Q: The target is ribonuclease VapC20 from Planctomycetota: MKCVFADTSYYIALVNPDDCAHDKAARWLLGQTGRVKTTEYVLLEVGNSLSKVIDKPAFARLIDRIGTDPATEVIPASLDLFDAGCRLHRKRLDKDWSLTDCISFVVMRREGLKEALTADKHFEQAGFTKLL

The starting binder is this nanobody: QVQLVESGGGLVQAGGSLRLSCAASGFTISGASTHWYRQAPGKEREWVAAISGRRGRTHYADSVKGRFTISRDNAKNTVYLQMNSLKPEDTAVYYCNVLSFFSPDGNPNYWGQGTQVTVSA

A: All structures and binding outcomes here are computed from a model of the interface, not measured.

Q: Numbering straight along each chain, what happens when the binder's arginine 57 goes to lysine and phenylalanine 102 to leucine?

A: That is a predicted loss, so the starting design remains the parent. Its Arg57, in CDR2, hydrogen-bonds to the backbone of target Pro17 and Asp19, while Phe102, in CDR3, rests against target Val15 and Ala58. Lysine offers fewer hydrogen-bond donors and leucine less surface, but the mutant cannot be placed reliably, and either substitution could be responsible.

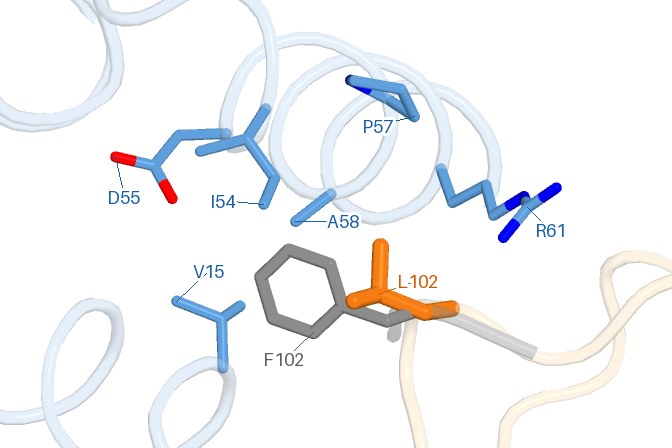
Phenylalanine 102 to leucine near target Val15, Ala58 and Arg61, with the old side chain gray, the new one orange and target residues blue. Each close-up shows one of several predicted models, with close polar atoms joined by dashes; the description keeps to bonds found in a majority of the models.

Q: What about histidine 35 to tryptophan with glycine 53 to valine?

A: This mutant scores far below the parent and is dropped. His35 in CDR1 only grazes target Asp23, Ala26 and Arg27, and Gly53 in CDR2 brushes target Pro17 and Asp18. Both replacements add bulk close to the target, so crowding is plausible, though there is no dependable model of the complex to show it.

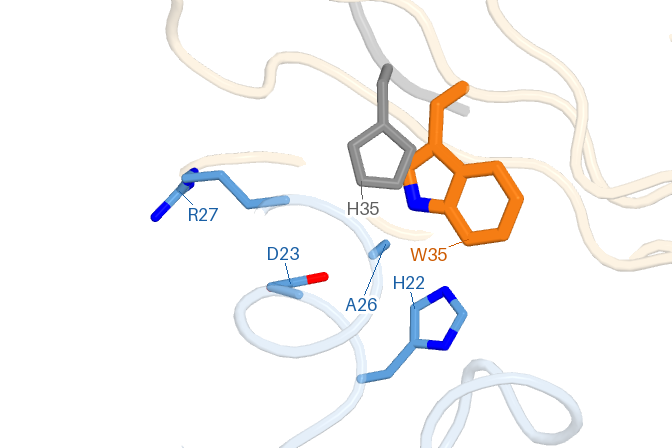
Histidine 35 to tryptophan beside target His22, Asp23, Ala26 and Arg27.

Q: And threonine 58 to isoleucine, phenylalanine 101 to leucine and phenylalanine 102 to leucine?

A: They come out behind in the prediction, and the parent stays. Thr58 in CDR2 has no lasting contact, but Phe101 in CDR3 nestles among target Leu14, Val15, Ala58, Arg61 and Leu62, with Phe102 alongside. Removing both rings may leave this particular parent with too little nonpolar contact, although the mutant's placement is uncertain.

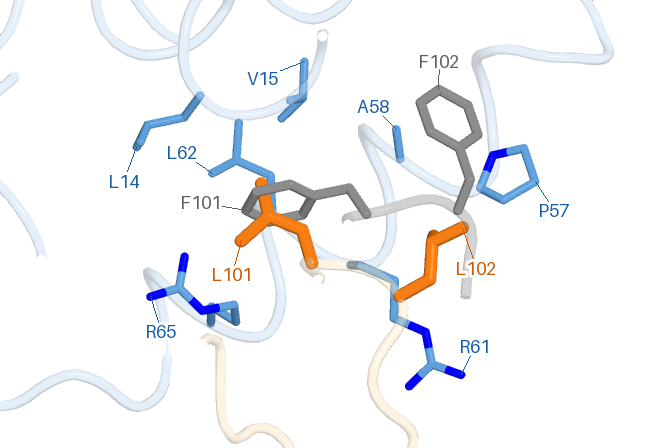
Phenylalanines 101 and 102 to leucine, with target Leu14, Val15, Ala58, Arg61 and Leu62.

Q: How do alanine 32 to serine, arginine 57 to lysine and leucine 99 to lysine fare?

A: They give a large predicted loss, and none is kept. In the parent, Ala32 in CDR1 skims target Pro17, Arg57 holds the same target loop, and Leu99 in CDR3 lies against target Ala26. A charge may be costly at that nonpolar contact, but with three substitutions and no trustworthy structure, this is only an inference.

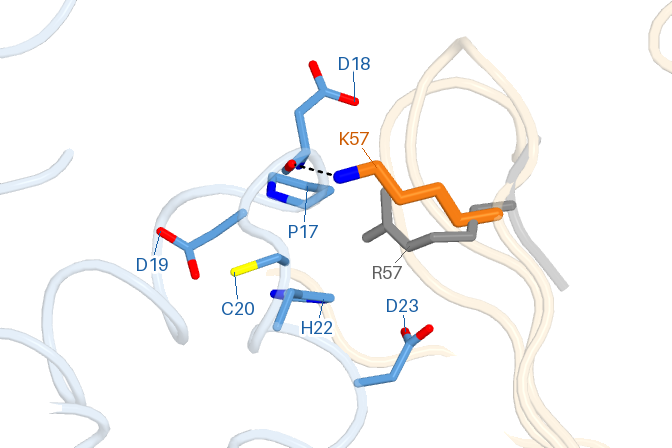
Arginine 57 to lysine near target Pro17, Asp18, Asp19 and Cys20.

Q: What comes of asparagine 97 to glutamate and glycine 106 to glutamate, both in CDR3?

A: They are predicted to be tolerated, scoring about level with the parent, which stays. Glu97 meets target Leu30 as Asn97 does, and position 106 still only grazes target Arg61. Binder Asp105, Pro108 and Asn109 pick up contacts with target Arg61, Arg65 and Leu30 respectively, without a net benefit.

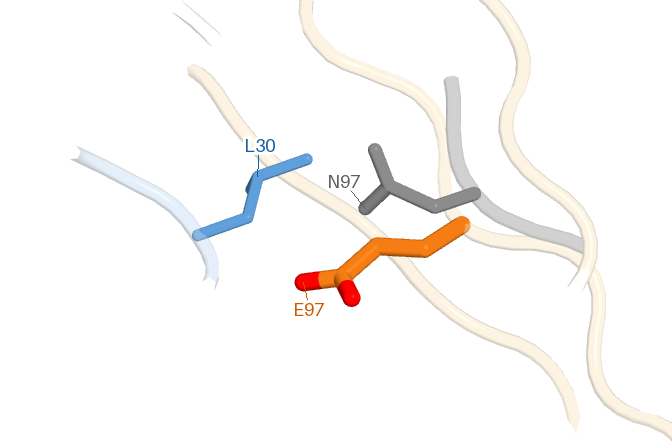
Asparagine 97 to glutamate beside target Leu30.

Q: And serine 100 to aspartate with phenylalanine 102 to tyrosine?

A: That is a large predicted gain, and the mutant becomes the parent. Tyr102 keeps the contact with target Ala58, gives up Val15 and forms a hydrogen bond to target Asp55, a natural partner for its hydroxyl. Neither serine nor aspartate at 100 touches the target consistently, but aspartate could influence the shape of CDR3, so the credit belongs to the pair.

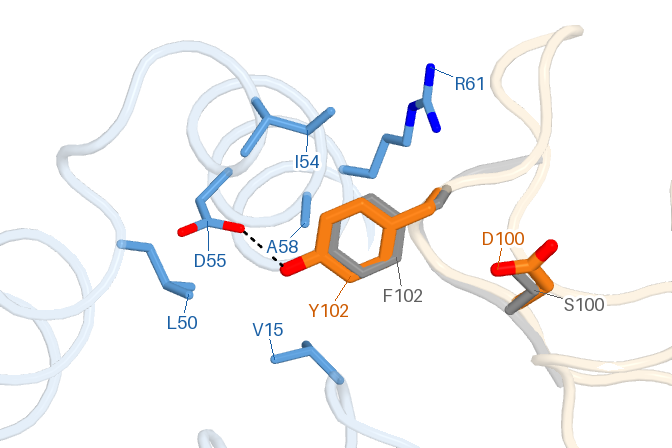
Phenylalanine 102 to tyrosine and serine 100 to aspartate, with target Val15, Asp55, Ala58 and Arg61.

Q: What about tyrosine 102 to glutamate and glycine 106 to leucine?

A: They are predicted to be very damaging and are discarded. No reliable complex emerges. Glutamate removes the ring lying on target Ala58 and would put a negative charge near target Asp55, which suggests repulsion. Leucine could also restrict the loop where Gly106 passes target Arg61.

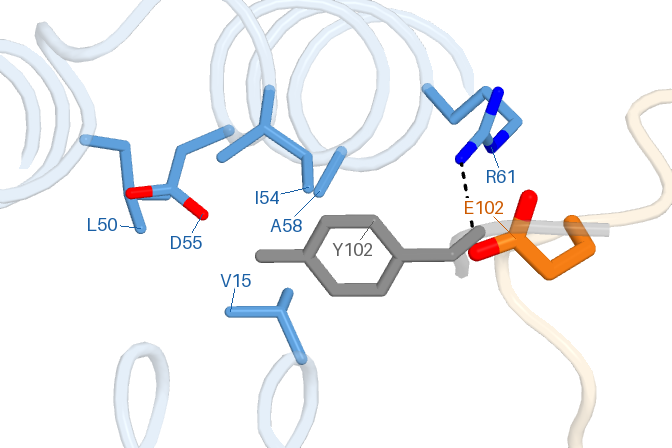
Tyrosine 102 to glutamate near target Asp55, Ala58 and Arg61.

Q: How about arginine 55 to lysine with proline 108 to leucine?

A: The prediction is essentially unchanged, so neither is carried forward. Both original residues lack steady target contacts. Lys55 in CDR2 just reaches target Asp18, and Leu108 in CDR3 leans on target Arg65, whose long side chain offers some nonpolar surface. Together these additions bring no clear advantage.

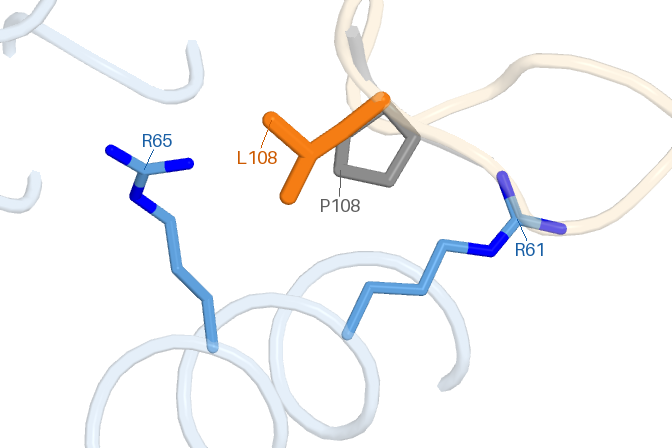
Proline 108 to leucine with target Arg61 and Arg65.

Q: What do leucine 99 to lysine and phenylalanine 101 to tryptophan do?

A: The mutant comes out far behind in the prediction, leaving the parent in place. Leu99 now touches target Ala26 and Leu29, and Phe101 sits between the target's Leu14 and Leu62. Lysine brings charge to a greasy patch, and tryptophan may be too large. Both mutants with Lys99 lack a credible bound arrangement, but neither isolates that substitution.

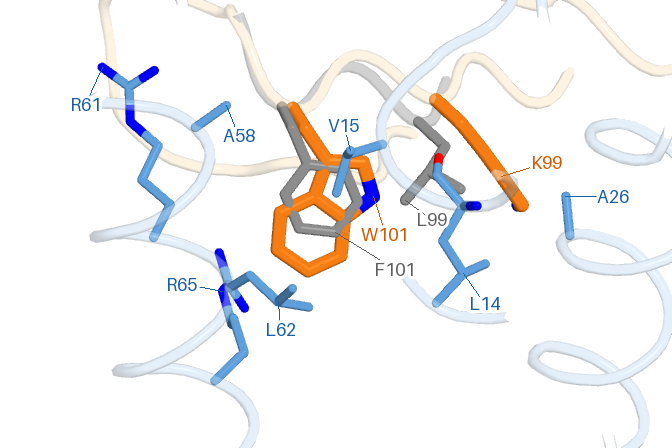
Phenylalanine 101 to tryptophan and leucine 99 to lysine among target Leu14, Val15, Ala26 and Leu62.

Q: And serine 33 to leucine with glycine 106 to glutamine?

A: This scores far below the parent and is set aside. Ser33 in CDR1 fits against target His22 and hydrogen-bonds to it, which leucine's larger, nonpolar side chain cannot do. Gly106 hardly meets target Arg61, and glutamate is tolerated there in an earlier mutant, so Leu33 is the likelier cause, though no firm structure confirms it.

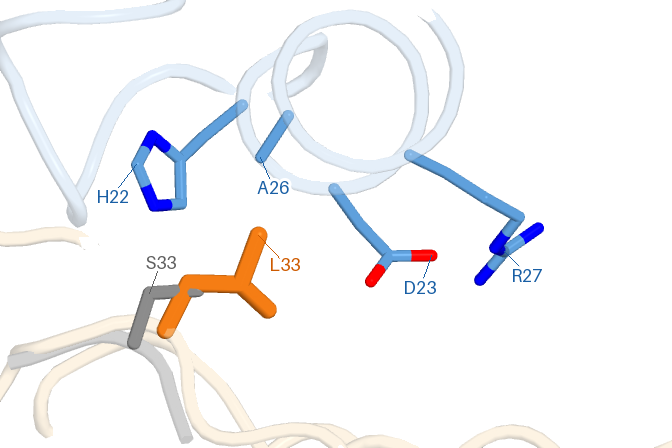
Serine 33 to leucine beside target His22 and Asp23.

Q: What about phenylalanine 101 to isoleucine and tyrosine 102 to leucine?

A: The predicted loss is large, and the parent is retained. Leucine lacks the hydroxyl to bond with target Asp55, and isoleucine, branched near the backbone, may fit target Leu14, Val15 and Leu62 less well than Phe101. This reasoning rests on the parent's contacts, since the mutant's position is unresolved.

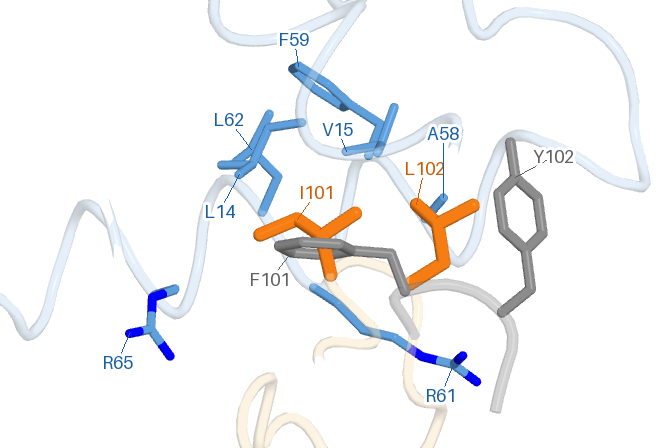
Phenylalanine 101 to isoleucine and tyrosine 102 to leucine, laid onto the parent's pose near target Leu14, Val15, Ala58 and Leu62.

Q: How do serine 52 to threonine, glycine 53 to glutamate and asparagine 97 to valine turn out?

A: They are predicted to be strongly damaging and are not kept. In CDR2, Thr52 touches target His22 and Asp23 but lacks serine's hydrogen bond to Asp23. Glu53 presses its negative charge against target Asp18, and the backbone of binder Arg54 loses its bond to that residue. Val97 preserves the contact with target Leu30, so the CDR2 changes look more responsible.

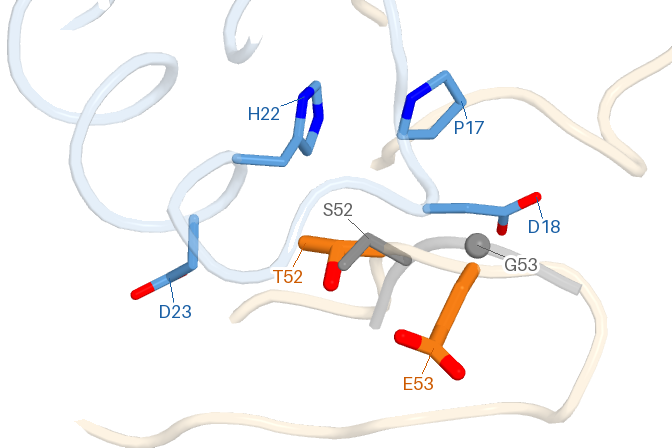
Serine 52 to threonine and glycine 53 to glutamate, with target Pro17, Asp18, His22 and Asp23.

Q: And leucine 99 to phenylalanine, tyrosine 102 to phenylalanine and proline 108 to leucine?

A: This mutant comes out ahead in the prediction and becomes the parent. Phe99 retains target Ala26 and Leu29 and extends to Leu14 and His22. Phe102 trades the bond to target Asp55 for contact with Val15 and Arg61, including a backbone hydrogen bond to Arg61. Leu108, unlike proline, settles against target Leu29 and Arg65.

Elsewhere, binder Ser33, His35 and Ala50 gain contacts with target Asp23, while Asn97 leaves target Leu30 and Phe101 leaves target Ala58. Broader nonpolar coverage may explain the gain, but no single substitution can claim it.

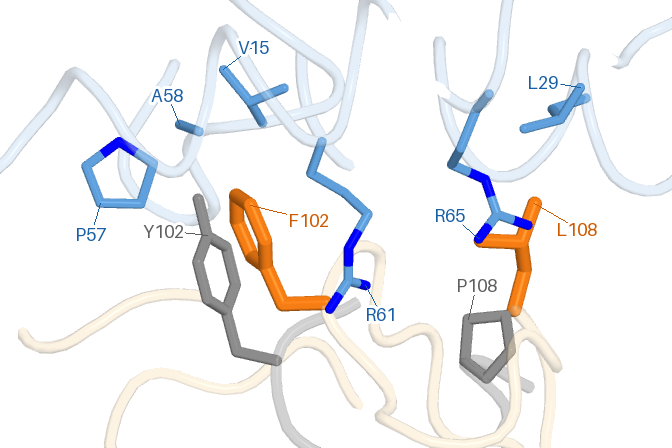
Tyrosine 102 to phenylalanine and proline 108 to leucine near target Val15, Leu29, Arg61 and Arg65, with the old binder laid onto the new pose.

Q: What about histidine 35 to lysine with serine 103 to phenylalanine?

A: That is a large predicted loss, so the parent stands. His35 lies against target Asp23, whereas Lys35 meets target Arg27, a potentially unfavorable pairing of positive side chains. Binder Ser33 loses target His22 and framework Tyr37 loses target Leu30, although Phe99 now reaches Leu30. Position 103 in CDR3 keeps its backbone bond to target Arg61, hinting that the trouble lies around 35.

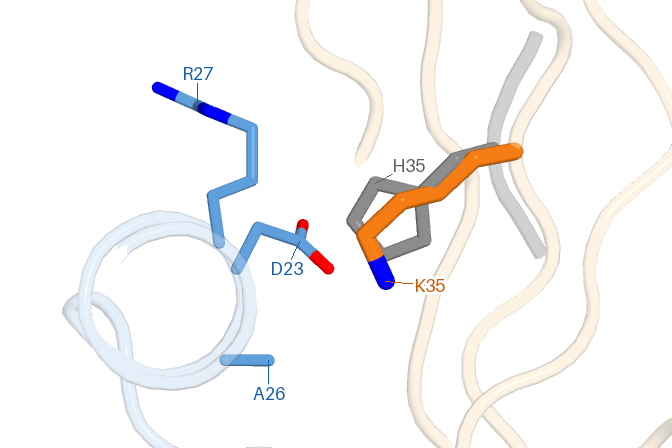
Histidine 35 to lysine near target Asp23, Ala26 and Arg27.

Q: How does this parent respond to phenylalanine 101 to leucine and phenylalanine 102 to leucine?

A: The pair is predicted to be tolerated, with no clear change, and the parent stays. Leu101 still lies against target Leu14, Val15 and Arg65, adding a backbone bond to Arg65 but losing Arg61 and Leu62. Leu102 keeps target Ala58 and Arg61 but loses Val15, and binder Ser33 drops its bond to target Asp23. The rings are therefore dispensable here, perhaps because Phe99 and Leu108 supply support that the earlier double-leucine mutant lacks.

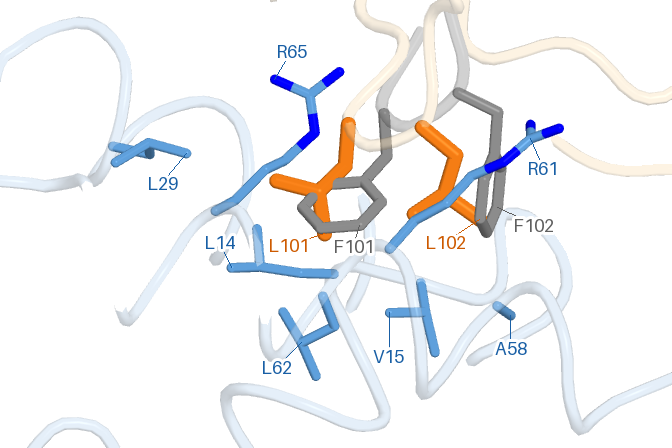
Phenylalanines 101 and 102 to leucine among target Leu14, Val15, Ala58, Arg61 and Arg65.

Q: And threonine 58 to isoleucine with asparagine 107 to serine?

A: This scores above the parent and replaces it. Neither position 58 in CDR2 nor 107 in CDR3 has a persistent target contact before or after, and binder Ser33 loses its bond to target Asp23. The contacts do not explain the gain.

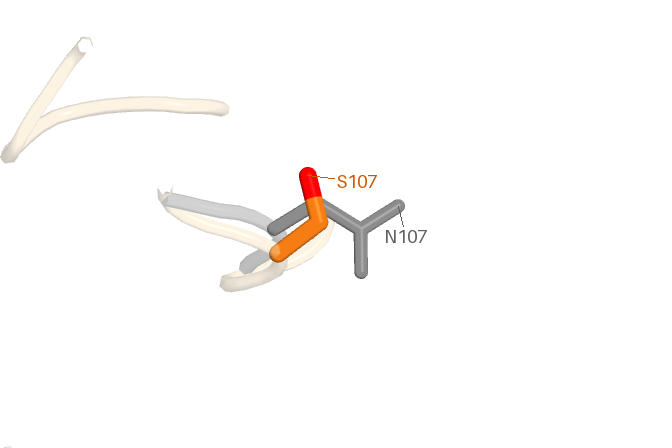
Asparagine 107 to serine, with no target residue close enough to be drawn.

Q: Which design is best overall?

A: That last mutant, whose predicted binding is far better than the start's, with a confidently modelled interface. It carries threonine 58 to isoleucine, leucine 99 to phenylalanine, serine 100 to aspartate, asparagine 107 to serine and proline 108 to leucine.

Its sequence is: QVQLVESGGGLVQAGGSLRLSCAASGFTISGASTHWYRQAPGKEREWVAAISGRRGRIHYADSVKGRFTISRDNAKNTVYLQMNSLKPEDTAVYYCNVFDFFSPDGSLNYWGQGTQVTVSA

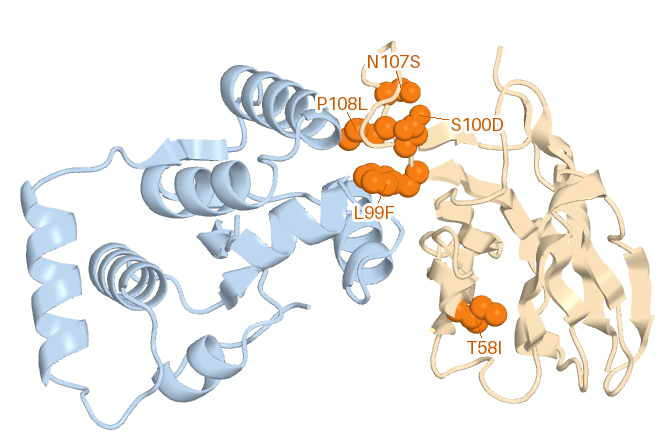
The whole final complex, with the target pale blue, the binder pale orange and side chains that differ from the start as orange spheres.

Q: What does this target want from a binder?

A: The predictions favor a hydrophobic CDR3 spread over the target's helices at Leu14, Val15, Ala26, Leu29, Ala58 and Leu62. Phenylalanines at binder positions 99, 101 and 102 and leucine at 108 provide this, while the loop's backbone hydrogen-bonds to target Arg61 and Arg65. Leucines at 101 and 102 are tolerated in that setting, and Tyr102 offers an alternative contact with target Asp55.

They also favor polar partners for target His22 and Asp23, namely small serines at binder 33 and 52 and histidines at 35 and 59. The framework aromatics Tyr37 and Trp111 cover target Leu30, and Trp47 covers target Arg27.

The warnings all come from combined substitutions, but they argue against bulk at binder 33 or 53, tryptophan or lysine at 35, lysine at 99, tryptophan or isoleucine at 101, and acidic side chains facing target Asp18 or Asp55.